Scientist: Which surface of the target, a DUF3168 domain-containing protein from Actinomycetes, does this 65-residue minibinder cover? These are the sequences.

Target: MAATPRANSELVAVAWLQGAAGMEAGQVATTLPSDQAAWEANGFVQVPMIVGGTPQLHYALREPVVQVDAWAVNRNSGKPPWGKAASLMELIVAATYDTARMQRTLILPSGYPQARVMTAHFITEPRRIPADDASCARYSADLALHWITL

Starting binder: HHFRNVRILKRRRILTPNGFLLRTVLFVDEDGHEWRLIYLRTPDGEESAYLADIATGKPTEVPVQ

A model of the two together, with the target as the first chain:
């Protein structure tokens, strides 16, 4: 059997965020669903890219910085629901202070080796990012992780 | 794992804004194998440590020293 490479940091971040208190099943991914009905009720958390981090000198410990977007939509309004997006981001901020849940063993898709987030903290304040759709709101912030492959 | 006459290559200490202390030690044993020791202390005072062979990268939890 060929060796299975470790997951990328975006997938690890998604798995970690999905397990945060208050997060609904299927609410976190790397791609925002095109069907807004799928996330209008609860919002959506997206990890679209790595935006920084410390280069790895060796394999054991990964130190990425990932972008985290909290999305909300109200399809019946021409006004972005900024309050809803901000509240969703605050759930994520709270997760970085939830020490009991920090180091969960993370089960990853496609048979990737499991991972564990040792630490997670934001390095930027959440900020509004205007969306192309006038009904959508997005808050964005950069999350620094230290994680290991199991 | 028993290590004798190790050579320390690098130490790092990170105290995160939310109160986690992460310390790592990169060292070489007598046989020339490189290892990384990873220590974590949570804001609640819980400690853990992991030892990884640099070549394989797979950490194993070890007793806190």
């Amino acid at each position: 059997m060929a060796a299975t490479p470790r997951a990328n940091s975006e997938l690890v971040a998604v798995a970690w965020l999905q397990g945060a208190a208050g997060m609904e099943a299927g609410q976190v991914a790397t791609t925002l669903p095109s069907d807004q009905a799928a996330w209008e009720a609860n919002g959506f958390v997206q990890v679209p890219m790595i935006v920084g981090g410390t280069p790895q000198l060796h394999y054991a410990l990964r130190e990425p910085v990932v972008q985290v977007d909290a999305w909300a939509v109200n399809r019946n309004s021409g006004k972005p629901p900024w309050g809803k997006a901000a509240s969703l981001m605050e759930l994520i901020v709270a997760a970085t202070y939830d020490t009991a849940r920090m180091q969960r063993t993370l089960i990853l898709p496609s048979g990737y080796p499991q991972a564990r987030v040792m630490t997670a903290h934001f390095i930027t304040e959440p900020r509004r990012i205007p969306a192309d759709d006038a009904s959508c709101a997005r808050y964005s912030a950069d999350l620094a992780l230290h994680w290991i492959t199991l | 794992h028993h290590f004798r006459n190790v050579r320390i290559l690098k130490r790092r200490r990170i105290l995160t804004p939310n109160g986690f202390l992460l310390r790592t030690v990169l060292f070489v044993d007598e046989d020339g194998h490189e290892w990384r020791l990873i220590y974590l202390r949570t804001p609640d005072g819980e400690e853990s440590a992991y030892l990884a062979d640099i070549a394989t990268g797979k950490p194993t939890e070890v007793p806190v020293q």

Colleague: Its strands and loops lie across the target's strands around Met118, His121 and His146, a helix around Thr99, and a loop around His58. The structures and binding effects described here all come from computation, and none is measured. Each trial alters the template, meaning the best binder so far, and is compared with it.

Scientist: Then let residues be the binder's unless we assign them to the target. What does glutamate in place of Lys10, on the first strand, do?

Colleague: Predicted binding is essentially unchanged. The lysine only grazes target Leu57 and the glutamate finds no steady partner, so charge seems to matter little here. The template keeps Lys10.

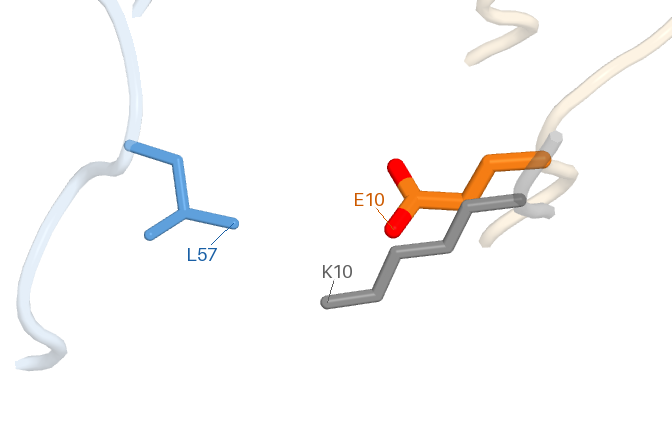
Glutamate in place of Lys10 near target Leu57, with the old side chain gray, the new one orange and the target's residues blue. Only one of the repeated predictions is pictured each time, with dashes for its possible hydrogen bonds; only those that persist from model to model count as bonds in the text.

Scientist: And tyrosine in place of Leu40, on the third strand?

Colleague: That is predicted to weaken binding. Leucine rests against target Gln103 and Met118. Tyrosine keeps both contacts and adds hydrogen bonds to target Gln103 and Arg116, so the contacts alone don't explain the loss. Perhaps the larger ring fits less comfortably, or its bonds fail to repay the cost of taking a hydroxyl out of water. Leu40 stays.

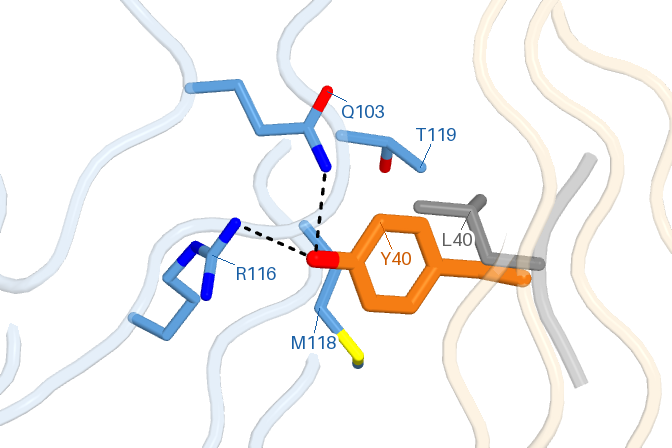
Tyrosine in place of Leu40, with target Gln103, Arg116, Met118 and Thr119.

Scientist: What about aspartate in place of Lys10, together with leucine in place of Asp44 in a loop?

Colleague: The pair is level with the template by the score, and neither is kept. Asp10 has no steady contact. Leu44 trades a hydrogen bond to target Thr99 for packing against it, and Thr42 also settles against that residue, which may compensate.

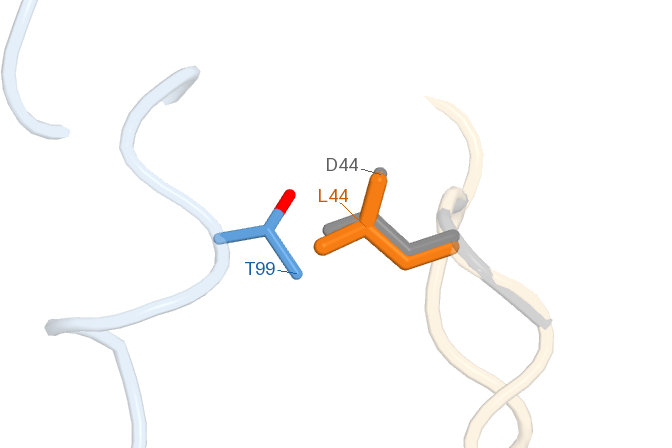
Leucine in place of Asp44, beside target Thr99.

Scientist: How does the binder fare with asparagine in place of Thr42 on the third strand and isoleucine in place of Lys58 on the fifth?

Colleague: Predicted binding is stronger, and both substitutions enter the template. Thr42 hardly reaches target Gln103, whereas the longer asparagine hydrogen-bonds to it. Ile58 touches target Leu150 less than the lysine does, and Asp44 loses its bond to target Thr99. The new hydrogen bond is a plausible cause, but this trial cannot divide the credit.

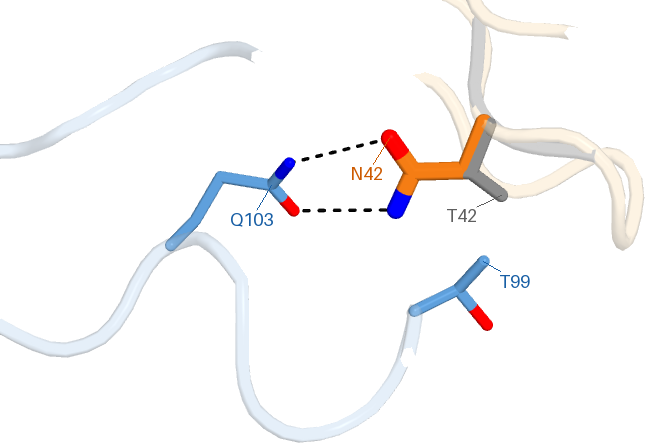
Asparagine in place of Thr42, with target Thr99 and Gln103.

Scientist: What happens with histidine in place of Thr16, on the first strand?

Colleague: Predicted binding is far weaker, so Thr16 stays. Threonine sits against target Thr119 and His121. Histidine keeps those contacts, hydrogen-bonds to target His121 and reaches target His146. Despite some gains elsewhere, Ile14 loses contact with target His146, and Pro43 with target Thr99. The bulky ring may be displacing its neighbours at a site suited to something compact.

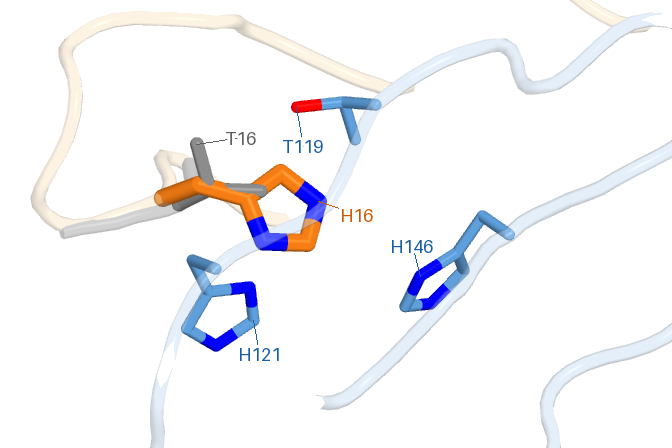
Histidine in place of Thr16, with target Thr119, His121 and His146.

Scientist: And leucine in place of Gly57, on the fifth strand?

Colleague: It makes no clear difference by the score. Glycine just brushes target Ala60, while leucine leans on target His58 and Ile58 gains contact with target Thr149 and Leu150. The extra packing brings no evident benefit, and the template keeps glycine.

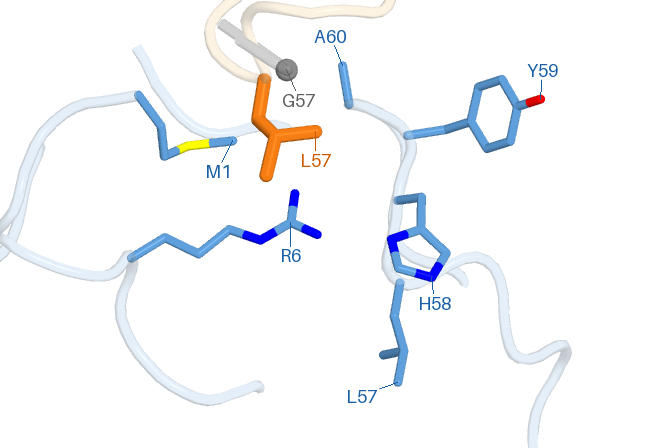
Leucine in place of Gly57, with target residues including His58, Tyr59 and Ala60.

Scientist: What does glutamate in place of Ala52 do on the fourth strand?

Colleague: Predicted binding stays about the same. Alanine scarcely meets target Ala60, whereas glutamate lies against it and hydrogen-bonds to its backbone. Glu61 also gains a salt bridge with target Arg116. The cost of stripping water from a carboxylate may cancel these gains. Ala52 remains.

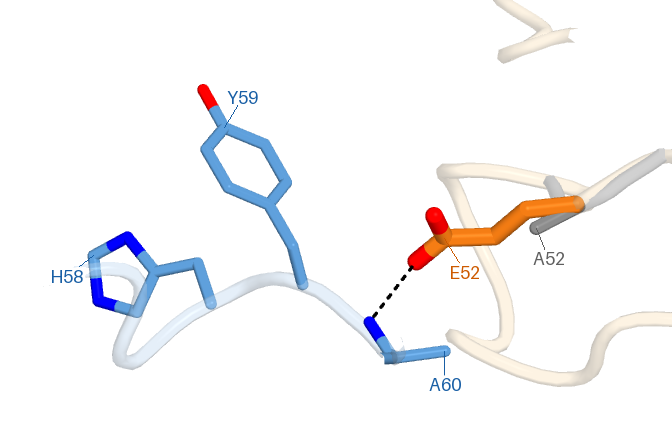
Glutamate in place of Ala52, with target His58, Tyr59 and Ala60.

Scientist: How about tyrosine in place of Gly57?

Colleague: The score is comparable, and the substitution is not kept. The ring reaches target Arg6 and Tyr59, replacing glycine's faint contact with target Ala60. As with leucine, added bulk here seems tolerated but unrewarded.

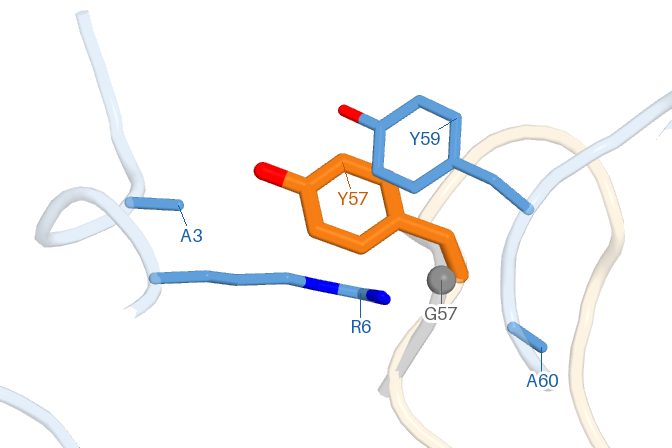
Tyrosine in place of Gly57, with target Ala3, Arg6, Tyr59 and Ala60.

Scientist: And tyrosine in place of Ile54, in the loop before that strand?

Colleague: This variant is inferior by the score. In the template, isoleucine lies against target Tyr59. Tyrosine meets target His58 instead, and Thr16 loses contact with target Thr119, although Glu61 gains a salt bridge to target Arg116. The smaller aliphatic side chain probably fits this target loop better, and it stays.

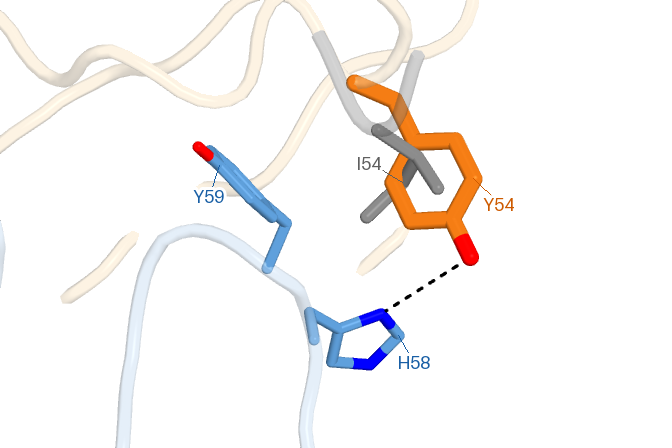
Tyrosine in place of Ile54, with target His58 and Tyr59.

Scientist: What comes of glutamate in place of Arg36, on the third strand?

Colleague: The substitution is predicted to strengthen binding, and it joins the template. Arg36 contacts target His58 in the starting design but has no steady partner by this stage. Glutamate rests against target Tyr59 and hydrogen-bonds to the backbone of target Ala60 and Leu61. A carboxylate can accept bonds from backbone NH groups, which arginine's side chain cannot, and that may seat this loop better. Leu22, Leu26 and Ile38 also gain contacts with target Thr119, Tyr59 and Leu61, respectively.

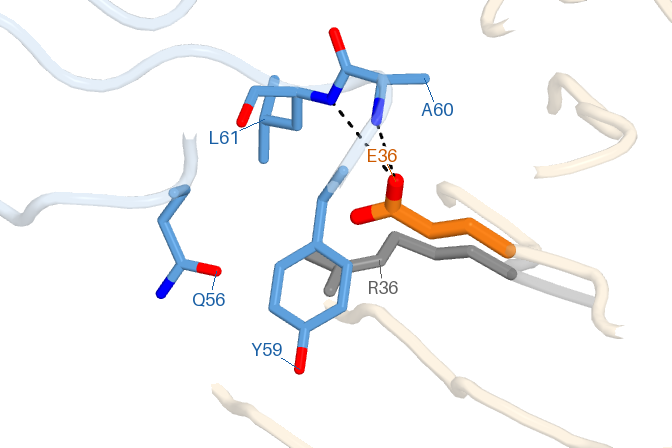
Glutamate in place of Arg36, with target Gln56, Tyr59, Ala60 and Leu61.

Scientist: What about alanine in place of Leu40, combined with threonine in place of Asn42?

Colleague: Together they give weaker predicted binding, so neither is kept. Alanine hardly reaches target Gln103 and Met118, and threonine gives up the hydrogen bond to target Gln103 and the contact with target Thr99. New bonds from Asp44 to target Thr99 and Ser48 to target Gln103 apparently fall short of compensating. Either substitution, or both, could be responsible.

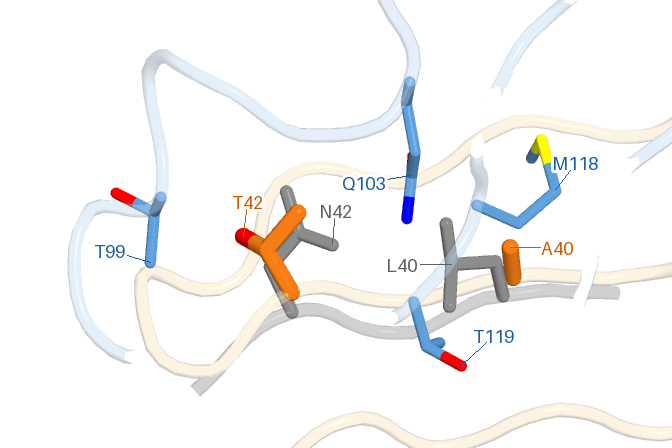
Alanine in place of Leu40 and threonine in place of Asn42, with target Thr99, Gln103, Met118 and Thr119.

Scientist: And alanine in place of Pro59, on the fifth strand?

Colleague: That design is superior by the score and becomes the template. Both residues touch target Ile148, but alanine also makes a backbone-to-backbone hydrogen bond with target Thr149. Proline lacks a backbone NH and restricts the chain's shape, so replacing it plausibly lets the strands pair. Elsewhere Glu34 bonds to target His58, Tyr50 leans on target Arg116 and Ile58 meets target Pro113, while Ile38 leaves target Leu61.

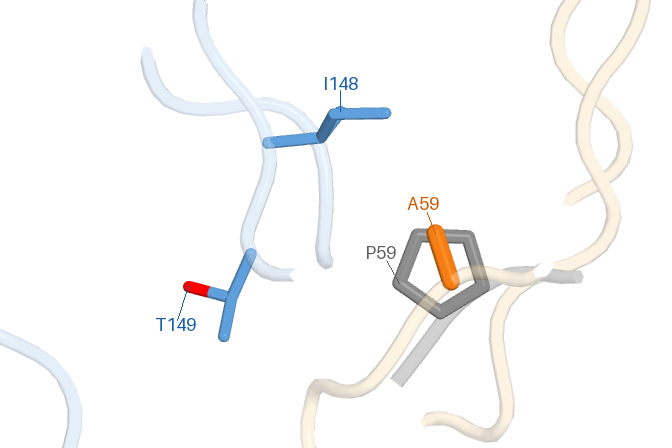
Alanine in place of Pro59, with target Ile148 and Thr149.

Scientist: What does leucine in place of Ala55, a loop residue, do?

Colleague: It leaves predicted binding about where it is. Neither side chain contacts the target steadily, so the added hydrophobic surface appears to go unused. Ala55 stays.

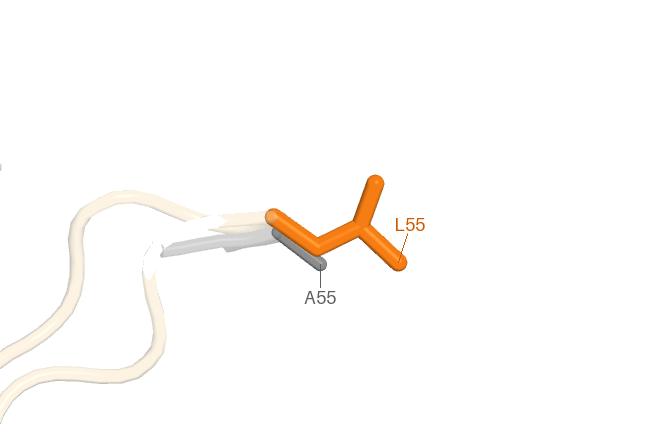
Leucine in place of Ala55, with no target residue close enough to be drawn.

Scientist: How about glutamate in place of Pro17, in the loop after the first strand?

Colleague: The two are about equal by the score, and proline remains. Each lies against target His121, which Asn18 also touches in the variant. That contact does not seem to require proline's ring.

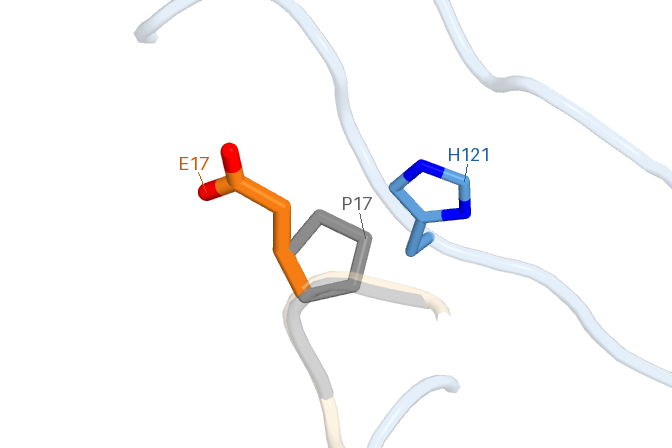
Glutamate in place of Pro17, beside target His121.

Scientist: And aspartate in place of Arg12, on the first strand?

Colleague: Little change in binding is predicted. Arginine's salt bridge with target Glu63 disappears, aspartate finds no steady partner, and Glu36 loses contact with target Tyr59. Salt bridges open to water often contribute little, which may apply here. The template retains Arg12.

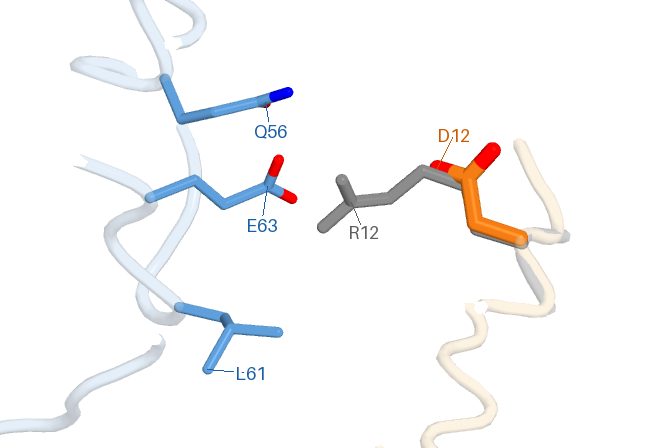
Aspartate in place of Arg12, with target Gln56, Leu61 and Glu63.

Scientist: What happens with valine in place of Asn18, in the loop beside Pro17?

Colleague: Predicted binding holds roughly steady, and Asn18 stays. Asparagine hydrogen-bonds to the backbone of target Thr96 and Ala120 and touches target Tyr97. Valine's side chain cannot make those bonds but nestles against target Tyr97 and His121, while Arg12 gains contact with target Tyr59. Packing may make up for the lost bonds.

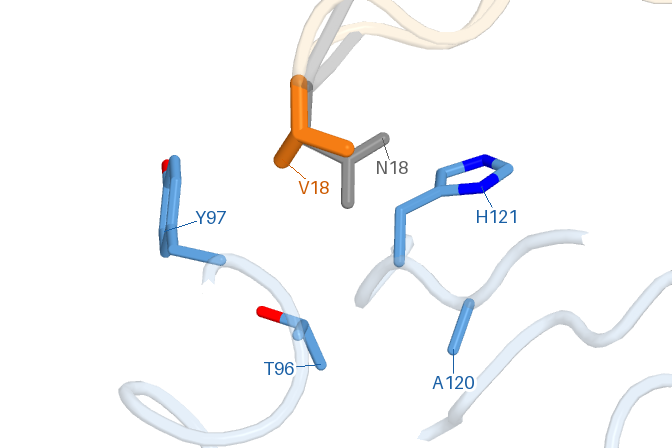
Valine in place of Asn18, with target Thr96, Tyr97, Ala120 and His121.

Scientist: Which design is best overall?

Colleague: The one with glutamate in place of Arg36, asparagine in place of Thr42, isoleucine in place of Lys58 and alanine in place of Pro59. Its predicted binding is far stronger than the starting binder's, and its interface is modelled with confidence.

Final binder: HHFRNVRILKRRRILTPNGFLLRTVLFVDEDGHEWELIYLRNPDGEESAYLADIATGIATEVPVQ

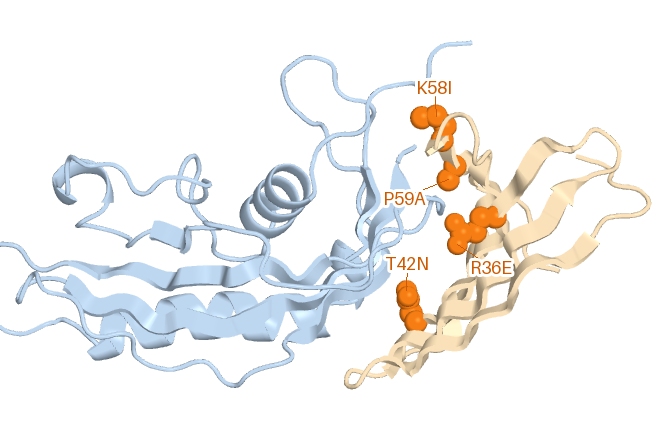
The whole final complex, with the target pale blue, the binder pale orange and the side chains that differ from the start as orange spheres.

Scientist: So what does this target want from a binder?

Colleague: The predictions favor engaging its backbone at two places: glutamate at binder position 36 for the target loop at Ala60 and Leu61, and a residue with a free backbone NH, such as alanine, at 59 beside target Thr149. They also favor asparagine at 42, bonded to target Gln103, together with isoleucine at 58, though only the pair is shown to help.

For packing, they favor compact threonine at 16 against target Thr119 and His121, leucine at 40 against target Gln103 and Met118, and isoleucine at 54 against target Tyr59. Ile14, Phe20, Leu22 and Tyr50 add largely hydrophobic contact with the target's strands in the model, but no trial varies them.

They disfavor histidine at 16 most of all, and also tyrosine at 40 or 54 and shortening 40 and 42 together. Positions 10, 12, 17, 18, 44, 52, 55 and 57 accept the substitutions tried with little predicted effect. On this surface, an added contact seems to help only when the surrounding interface still fits.